# Nanobody substitutions against LpoB: a trial-by-trial notebook

The target is penicillin-binding protein activator LpoB, from bacteria.

Target sequence: MNPTSPLMRWICCIWMAAALLLTGCGAKSVPESFHDPDIDFSALRSIAVMPLANLSRDQQAADRVRDTFINSLMSTGALYVVPPGEVARGIARAGITNPSSPSKDDVTKIAAIVQADALITGVVREYGEVRSGATSANVVSVGLQMFESSTQRVVWTASATRGGISMADRLLGGGGRPMNDVTQAAVNDLINKLLY

Starting nanobody, numbered sequentially rather than by an antibody scheme: QVQLVESGGGLVQAGGSLRLSCAASGSISNLLFMGWYRQAPGKQRELVAVIFPDGDLIYADSVEGRSTISSDNAKNTVYLQLSSLKPEDTAVYYCNALARNTDSRHSALRYWGQGTQVTVSS

Co-folded model of the target and the binder:
Amino acid sequence: MNPTSPLMRWICCIWMAAALLLTGCGAKSVPESFHDPDIDFSALRSIAVMPLANLSRDQQAADRVRDTFINSLMSTGALYVVPPGEVARGIARAGITNPSSPSKDDVTKIAAIVQADALITGVVREYGEVRSGATSANVVSVGLQMFESSTQRVVWTASATRGGISMADRLLGGGGRPMNDVTQAAVNDLINKLLY
Amino acid sequence: QVQLVESGGGLVQAGGSLRLSCAASGSISNLLFMGWYRQAPGKQRELVAVIFPDGDLIYADSVEGRSTISSDNAKNTVYLQLSSLKPEDTAVYYCNALARNTDSRHSALRYWGQGTQVTVSS
């Protein structure tokens, strides 16, 4: 039996390691979304983004995700995003006590005050560093939903999870991506599910 | 097809009063709200006052204490009484209504009037 060359074995190991890195390169979100098939989303011209609920340990997580989402949504030019200051004044004027979980009446009052066709609410489920053994990585997990003003129904839902500890991170001891990059990636996923 | 028709605008001296009317040309089923909005030259359209079917009222801060919104549901008409008028109240005033669309569930039934000019001279 002819022995295989040590160089050939090193080349195969390099290719297998490269394949593992390519297959495990970055955790992908598993997108989950719903569009109400009876709603003409092209008729929605203005959207208000409500304060988000925060289930993470980072007290600023909901504000950071909301601001990133608003700025990114505005940059698309696809629709008018009500300024956050006008939303805040609308919440106060309407007497809304739980703006991250608005009632049907709350949705109608905001729609009247700020002239919004739809309201986006949601929750930040995870935000920050997670650990598994000696490996750590940043993660963002966000769920959003949209209420349409005239139907007073949830007409869109989506979630996005970005970052976390991958198989490659466990095997190679690497860390994940910077928190801002993970946050922007999750927000981009949500905007793509909303618009496309 | 419902149309909103505003009336009662015009020229008035500062300190004066006007009563704006908004009549719907037909019945609006499943009404969510009716209200008044205004747009001054070079500015964004803003809320003035809105009335909800349960009788709840919301006023903009700029007109609170100087305005009264009311409705006559039998006539599908909403009124806006403006008093102690200021030059800053000069704008086109629009009536707006939002109704639930029970026939298709996929679009808003939003109605805008053509607007009525209010001009307040100093």

Every structure and every outcome below is computed from a modelled interface, not measured, so whether any of these designs really binds is unknown.

## 1. Trial 1: F52Y, L98M, L109D

Trial 1 makes three substitutions, F52Y, L98M and L109D, and predicted affinity decreases sharply. In the starting design, the first reference, F52 in CDR2 lies against the target's T108, K109 and A112. In CDR3, L98 packs against S149 and S150, while L109 only grazes S150. The variant has no reliable modelled placement, so its new contacts cannot be read. One plausible problem is D109, which puts a charge where a greasy side chain sat. The starting design remains the reference.

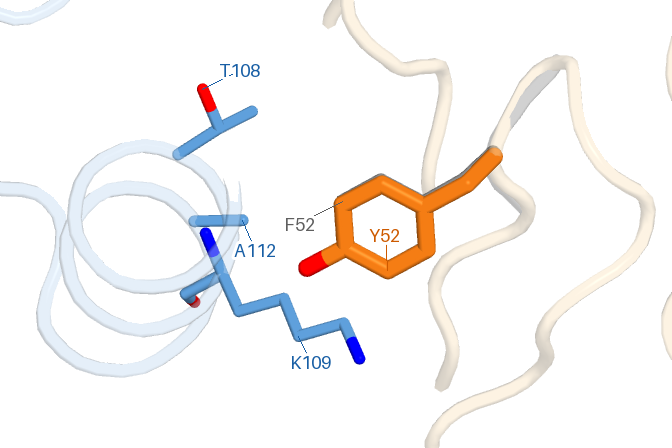
Close-up of F52Y, with the old side chain gray, the new one orange and the target's T108, K109 and A112 blue. The close-ups each come from a single predicted structure, whose polar contacts are dashed; some don't hold up in repeat predictions, and the text doesn't count them.

## 2. Trial 2: L32W, F52M, L98W, R110N

With L32W, F52M, L98W and R110N together, the design is a far poorer predicted binder. The reference uses L32 (CDR1) and L98 (CDR3) against the target's S150, F52 against T108, K109 and A112, and R110 (CDR3) in a salt bridge with D117. The model gives no trustworthy position for the replacements. Neutral N110 cannot form that salt bridge, which probably contributes, though four changes arrive at once. The reference is unchanged.

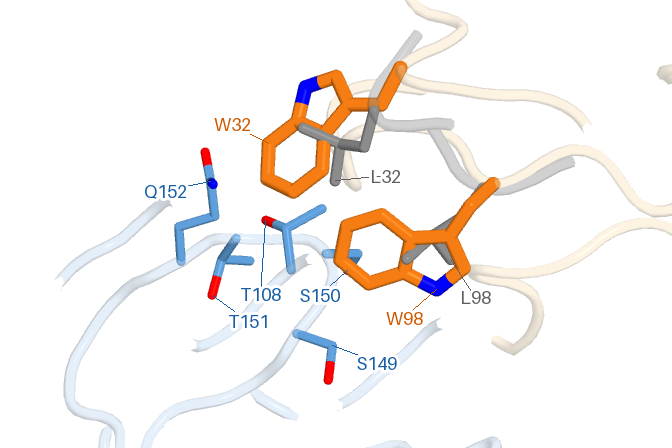
Close-up of L98W and L32W, laid onto the earlier design's pose, with the target's T108, S149, S150, T151 and Q152.

## 3. Trial 3: F52M, I58Y, H106L

Trial 3 combines F52M, I58Y and H106L, and the modelled interaction gets much weaker. I58, in CDR2, nestles among the target's R93, A94, K109 and I113 in the reference; F52 covers T108, K109 and A112; H106, in CDR3, rests on D38 and I39. Where the new side chains would go is too uncertain to describe. Y58 is bulkier and more polar than isoleucine, so it may fit poorly among those residues. The starting design is still the reference.

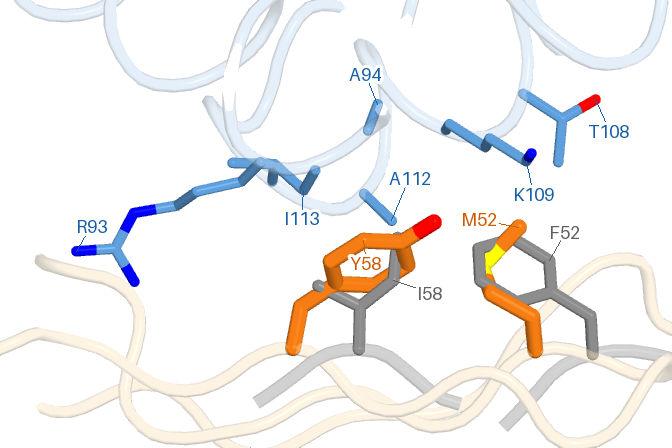
Close-up of I58Y and F52M, with the target's R93, A94, T108, K109, A112 and I113.

## 4. Trial 4: V50I, L98V, S107N

The substitutions V50I, L98V and S107N leave predicted affinity essentially unchanged. In CDR2, V50 touches the target's A112, and I50 reaches I113 as well. In CDR3, the shorter V98 loses most of L98's packing, keeping only a light touch on S150. S107 hardly meets S150, whereas N107 packs on I39 and D40 and hydrogen-bonds to D40's backbone. Elsewhere, F52 loses T108 and A112, and I58 loses K109. The gains and losses may simply offset each other. None of the three is carried forward.

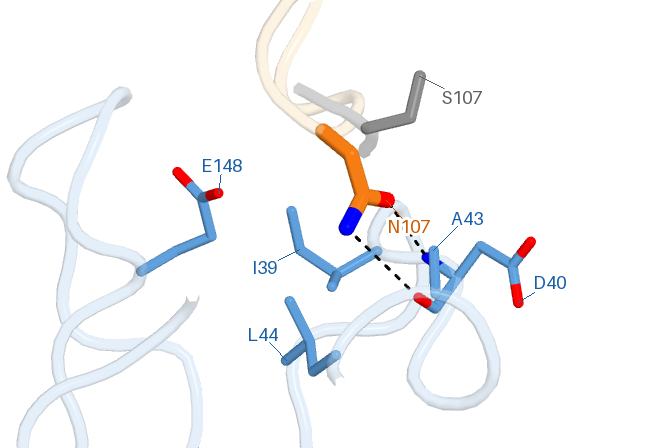
Close-up of S107N, with the target's I39, D40, A43, L44 and E148.

## 5. Trial 5: F33L, S104T, S107K

F33L, S104T and S107K together cause a large drop in predicted affinity. The only substantial reference contact among these positions belongs to F33 in CDR1, which packs against the target's A112. In CDR3, S104 lightly touches D38 and S107 lightly touches S150. The variant's arrangement is unresolved in the model. L33 is still greasy but lacks an aromatic ring, a loss that may matter here. The reference stays as it was.

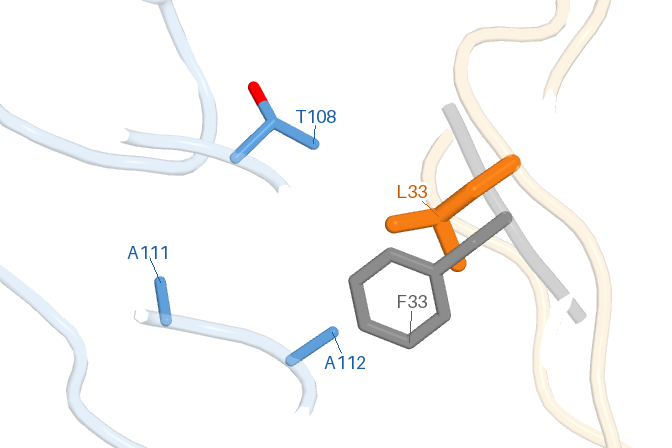
Close-up of F33L, with the target's T108, A111 and A112.

## 6. Trial 6: F33H, Y59Q, L109T

Making F33H, Y59Q and L109T gives a much poorer predicted binder. F33 packs on the target's A112 in the reference, and L109 skims S150. Y59, in CDR2, contributes a hydrogen bond from its own backbone to R93, so its side chain is not the bonding group. No dependable pose shows what replaces these contacts. H33 is more polar than phenylalanine, which may suit the alanine surface less well. The starting design remains the reference.

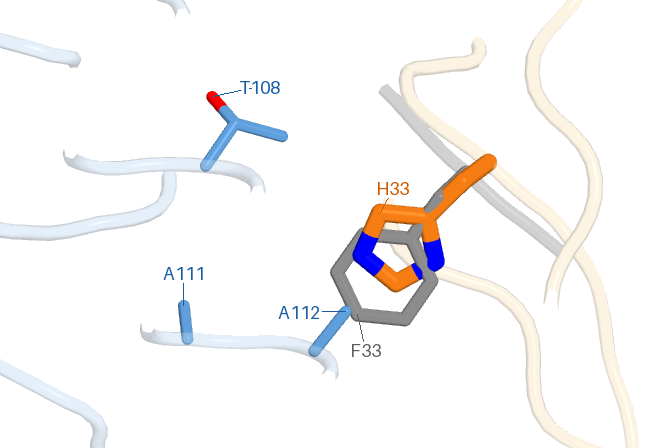
Close-up of F33H, laid onto the earlier design's pose, with the target's T108, A111 and A112.

## 7. Trial 7: F52R, N101T, H106K

Trial 7 introduces F52R, N101T and H106K, and the modelled interaction weakens greatly. The reference has F52 against the target's T108, K109 and A112, H106 against D38 and I39, and N101 (CDR3) just touching S150. The new contacts are again beyond what the model can place with confidence. R52 swaps a greasy ring for a positive charge near the target's own positive K109, a likely source of repulsion. Nothing is carried forward.

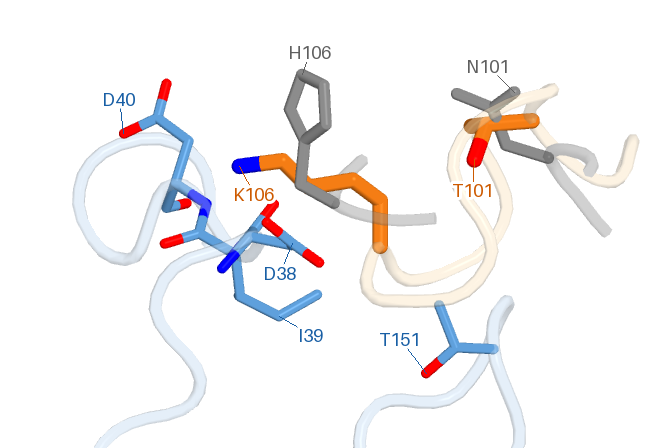
Close-up of H106K and N101T, laid onto the earlier design's pose, with the target's D38, I39, D40 and T151.

## 8. Trial 8: F33Y, M34V, H106I

With F33Y, M34V and H106I, the design becomes a better predicted binder. Y33 keeps F33's packing on the target's A112 and adds a hydrogen bond to Q115; its ring plus a polar hydroxyl may suit this mixed surface. Position 34, in CDR1, has no steady target contact before or after. I106 touches I39 only lightly, less than H106 did. Y37 gains a hydrogen bond to Q115 while R45 loses its own, and D54 now sits near the like-charged D105. The three changes are not separated. This variant becomes the reference.

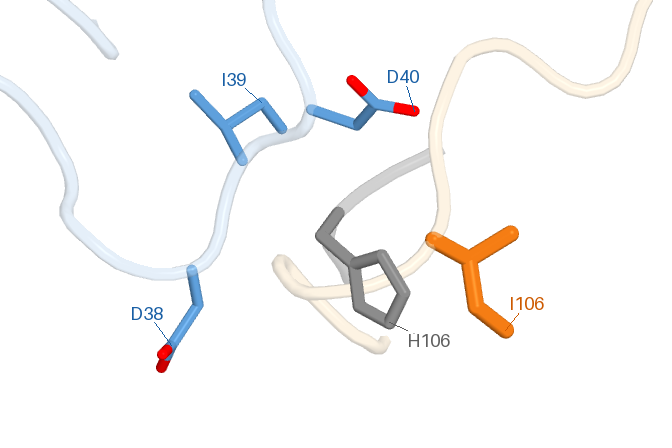
Close-up of H106I, with the target's D38, I39 and D40.

## 9. Trial 9: L98R, A99Q, S107R, A108N

L98R, A99Q, S107R and A108N, all in CDR3, increase predicted affinity. L98 only packs on the target's S149 and S150; R98 keeps that packing, forms a salt bridge with D117, and hydrogen-bonds to S150 and to A116's backbone. Pairing a positive charge with D117 is a plausible benefit. Q99 and N108 make only light contacts, and R107 makes no steady one. L32 loses its packing on S150 and Q152, so the gain has a cost. All four substitutions enter the reference.

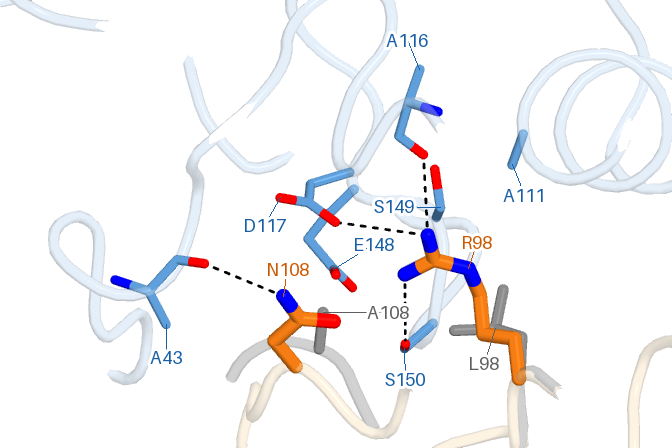
Close-up of L98R and A108N, with the target's A43, A111, A116, D117, E148, S149 and S150.

## 10. Trial 10: L32Y, I58L, Y59W

Under L32Y, I58L and Y59W, predicted affinity falls by a large margin. In the reference, L32 brushes the target's T108, S149, S150 and Q152, I58 packs among R93, A94, K109 and I113, and Y59's backbone bonds to R93. The variant's contacts cannot be assigned reliably. Leucine is as greasy as isoleucine, so if I58L contributes, side-chain shape may be the issue. The reference from trial 9 stands.

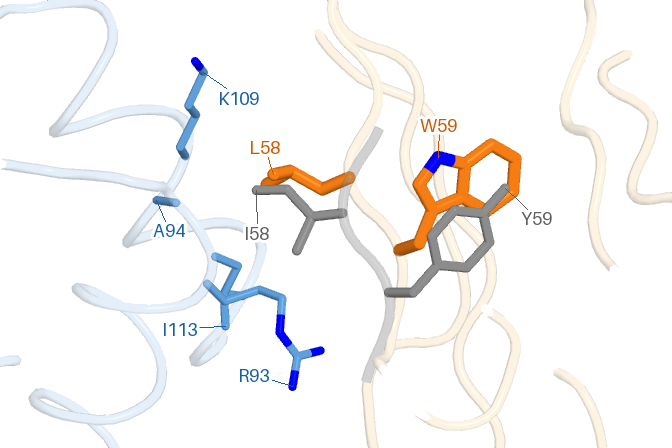
Close-up of I58L and Y59W, with the target's R93, A94, K109 and I113.

## 11. Trial 11: N30D, P53S, R105V

The set N30D, P53S and R105V produces a stronger modelled interaction. Yet D30 (CDR1), S53 (CDR2) and V105 (CDR3) all lack steady target contacts; before the change, only R105 came near the target, grazing D38. Elsewhere, L32 regains its packing on S150 and Q152, and Y33 packs on T108. Y33 gives up its hydrogen bond to Q115, and R110 its bond to Q115's backbone. These mixed shifts do not clearly explain the improvement. All three substitutions are carried forward.

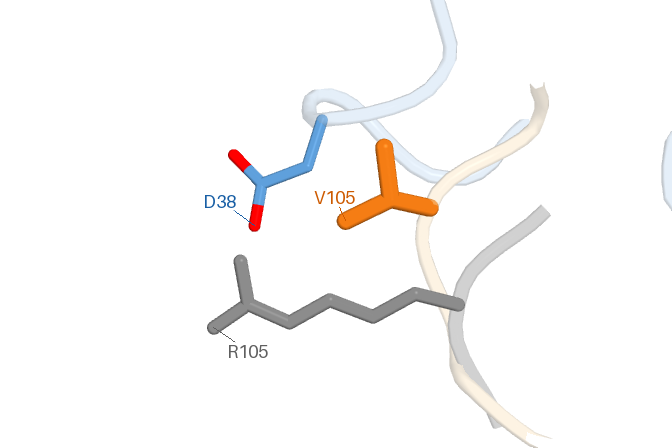
Close-up of R105V, with the target's D38.

## 12. Trial 12: Y33L, V50R, N101I, L109G

Y33L, V50R, N101I and L109G make the design a far poorer predicted binder. The reference has Y33 against the target's T108, A111 and A112, V50 against A112, and L109 against S150. N101 packs on S150 and T151 and shares a backbone-to-backbone hydrogen bond with S150. No credible placement emerges for the new residues. R50 brings a long, charged side chain to a spot where a small greasy one meets an alanine, a likely mismatch. The reference does not change.

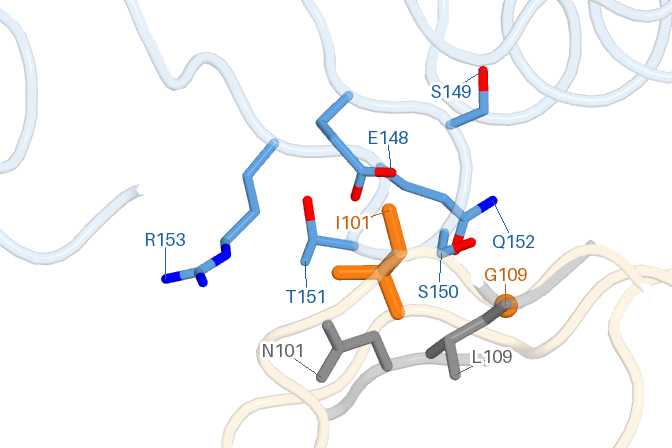
Close-up of N101I and L109G, laid onto the earlier design's pose, with the target's E148, S149, S150, T151, Q152 and R153.

## 13. Trial 13: Y33F, I58V, I106K

Predicted affinity decreases strongly with Y33F, I58V and I106K. F33 loses the target's A111, and the smaller V58 loses A94 and K109. I106 packs on I39, L44, E148 and V155 in the reference; K106 instead packs on D38 and hydrogen-bonds to P37's backbone. R45 gains bonds to Q115, but R98 and Q99 lose theirs to S150. Replacing greasy I106 with a charged side chain probably costs packing. The trial 11 design remains the reference.

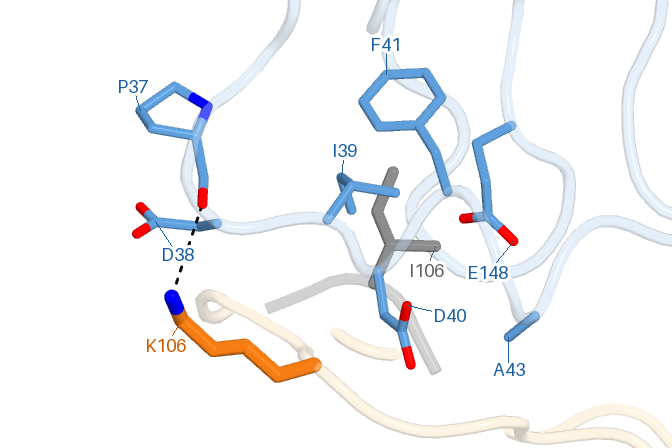
Close-up of I106K, with the target's P37, D38, I39, D40, F41, A43 and E148.

## 14. Trial 14: R98L, I106H, N108A

Trial 14 restores three starting residues, R98L, I106H and N108A, and the result is a poorer predicted binder. L98 still packs on the target's S149 and S150 but loses the salt bridge with D117 and the hydrogen bonds to S150 and A116's backbone. H106 only grazes D38, I39 and D40, and A108 has no steady contact. Y33 regains a bond to Q115, which evidently does not compensate. Losing the charge pairing with D117 is a likely factor. The reference keeps R98, I106 and N108.

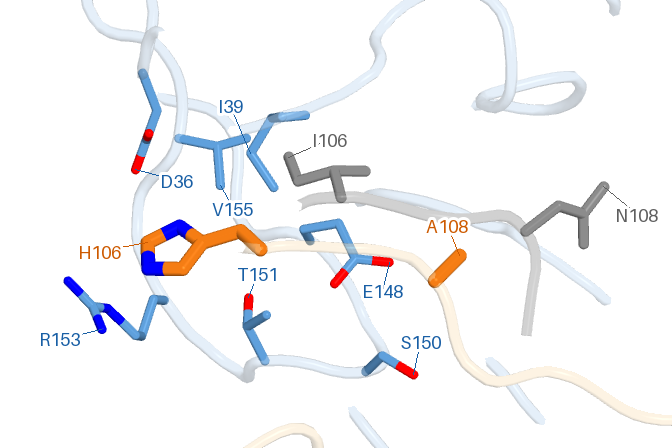
Close-up of I106H and N108A, with the target's D36, I39, E148, S150, T151, R153 and V155.

## 15. Trial 15: L32I, F52E, Q99L

L32I, F52E and Q99L together weaken the modelled interaction severely. L32 packs on the target's S150 and Q152 in the reference, F52 on T108, K109 and A112, and Q99 bonds to S150 through its backbone. The replacements have no settled modelled position. E52 has a charge opposite to K109's, yet the outcome is still poor, perhaps because a greasy ring is lost. The reference is retained.

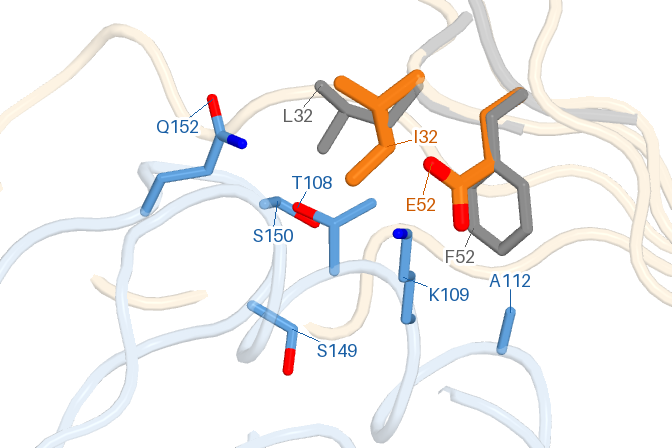
Close-up of L32I and F52E, laid onto the earlier design's pose, with the target's T108, K109, A112, S149, S150 and Q152.

## 16. Trial 16: L32V, Y59T, R98S

L32V, Y59T and R98S bring a large decrease in predicted affinity. V32 leaves the target's S150 and Q152 for T108. T59 no longer makes the backbone hydrogen bond to R93. S98 barely reaches S150, and the salt bridge with D117 disappears; a short, uncharged serine cannot replace it. Y33, V50 and Q99 also lose contacts, so the damage is spread widely. The trial 11 design stays the reference.

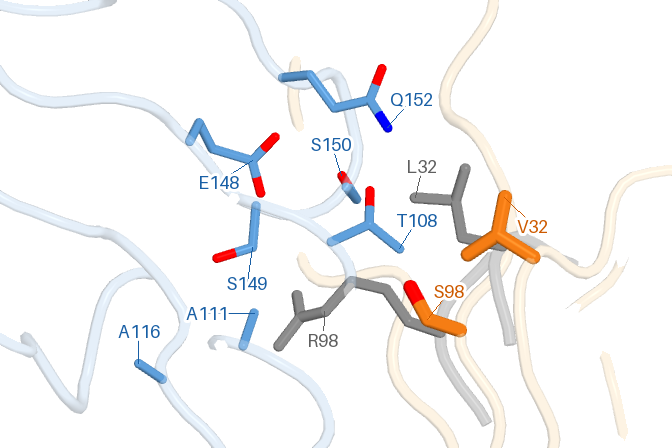
Close-up of R98S and L32V, with the target's T108, A111, A116, E148, S149, S150 and Q152.

## Final design

The best design overall is the one from trial 11, a far better predicted binder than the start. It carries N30D, F33Y, M34V, P53S, L98R, A99Q, R105V, H106I, S107R and A108N.

Final nanobody sequence: QVQLVESGGGLVQAGGSLRLSCAASGSISDLLYVGWYRQAPGKQRELVAVIFSDGDLIYADSVEGRSTISSDNAKNTVYLQLSSLKPEDTAVYYCNARQRNTDSVIRNLRYWGQGTQVTVSS

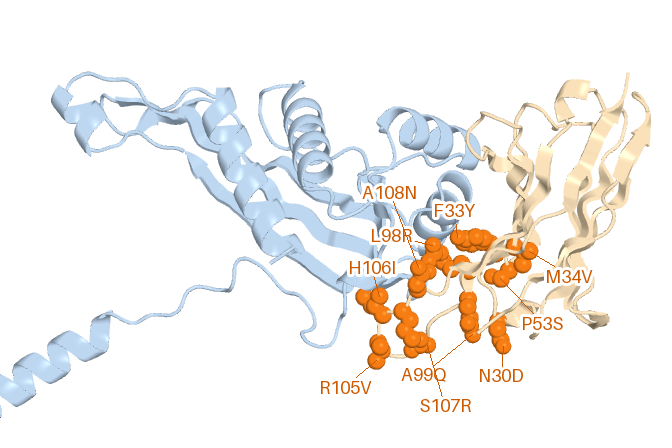
The whole final complex, with the target pale blue, the binder pale orange and the side chains that differ from the start shown as orange spheres.

## What this target wants from a binder

The predictions favor a greasy CDR2 centre against the target's helices. F52 covers T108, K109 and A112, and every set replacing it, with Y, M, R or E, does far worse. I58 fares the same with Y, L or V. Position 50 seems to accept V or I, while R appears in a losing set. Because these changes came in groups, no single one is proven harmful.

In CDR1, the predictions favor Y33, an aromatic ring with a hydroxyl, over the alanines; its bond to Q115 comes and goes, so it is not clearly essential. L32 is best left alone on present evidence.

In CDR3, a positive charge at 98 facing D117 looks valuable: R98 arrives with an improvement, and sets removing it do worse. R110 also pairs with D117. Position 106 seems to favor isoleucine over lysine or histidine, and 109 a greasy leucine over D, T or G.

D56 facing K109, and D61 and E64 facing R93, were never varied, but their salt bridges argue for keeping them. The main things to avoid are charges at positions 50 and 52 and the loss of positive charge opposite D117. The benefit of N30D, P53S and R105V remains unexplained by contacts.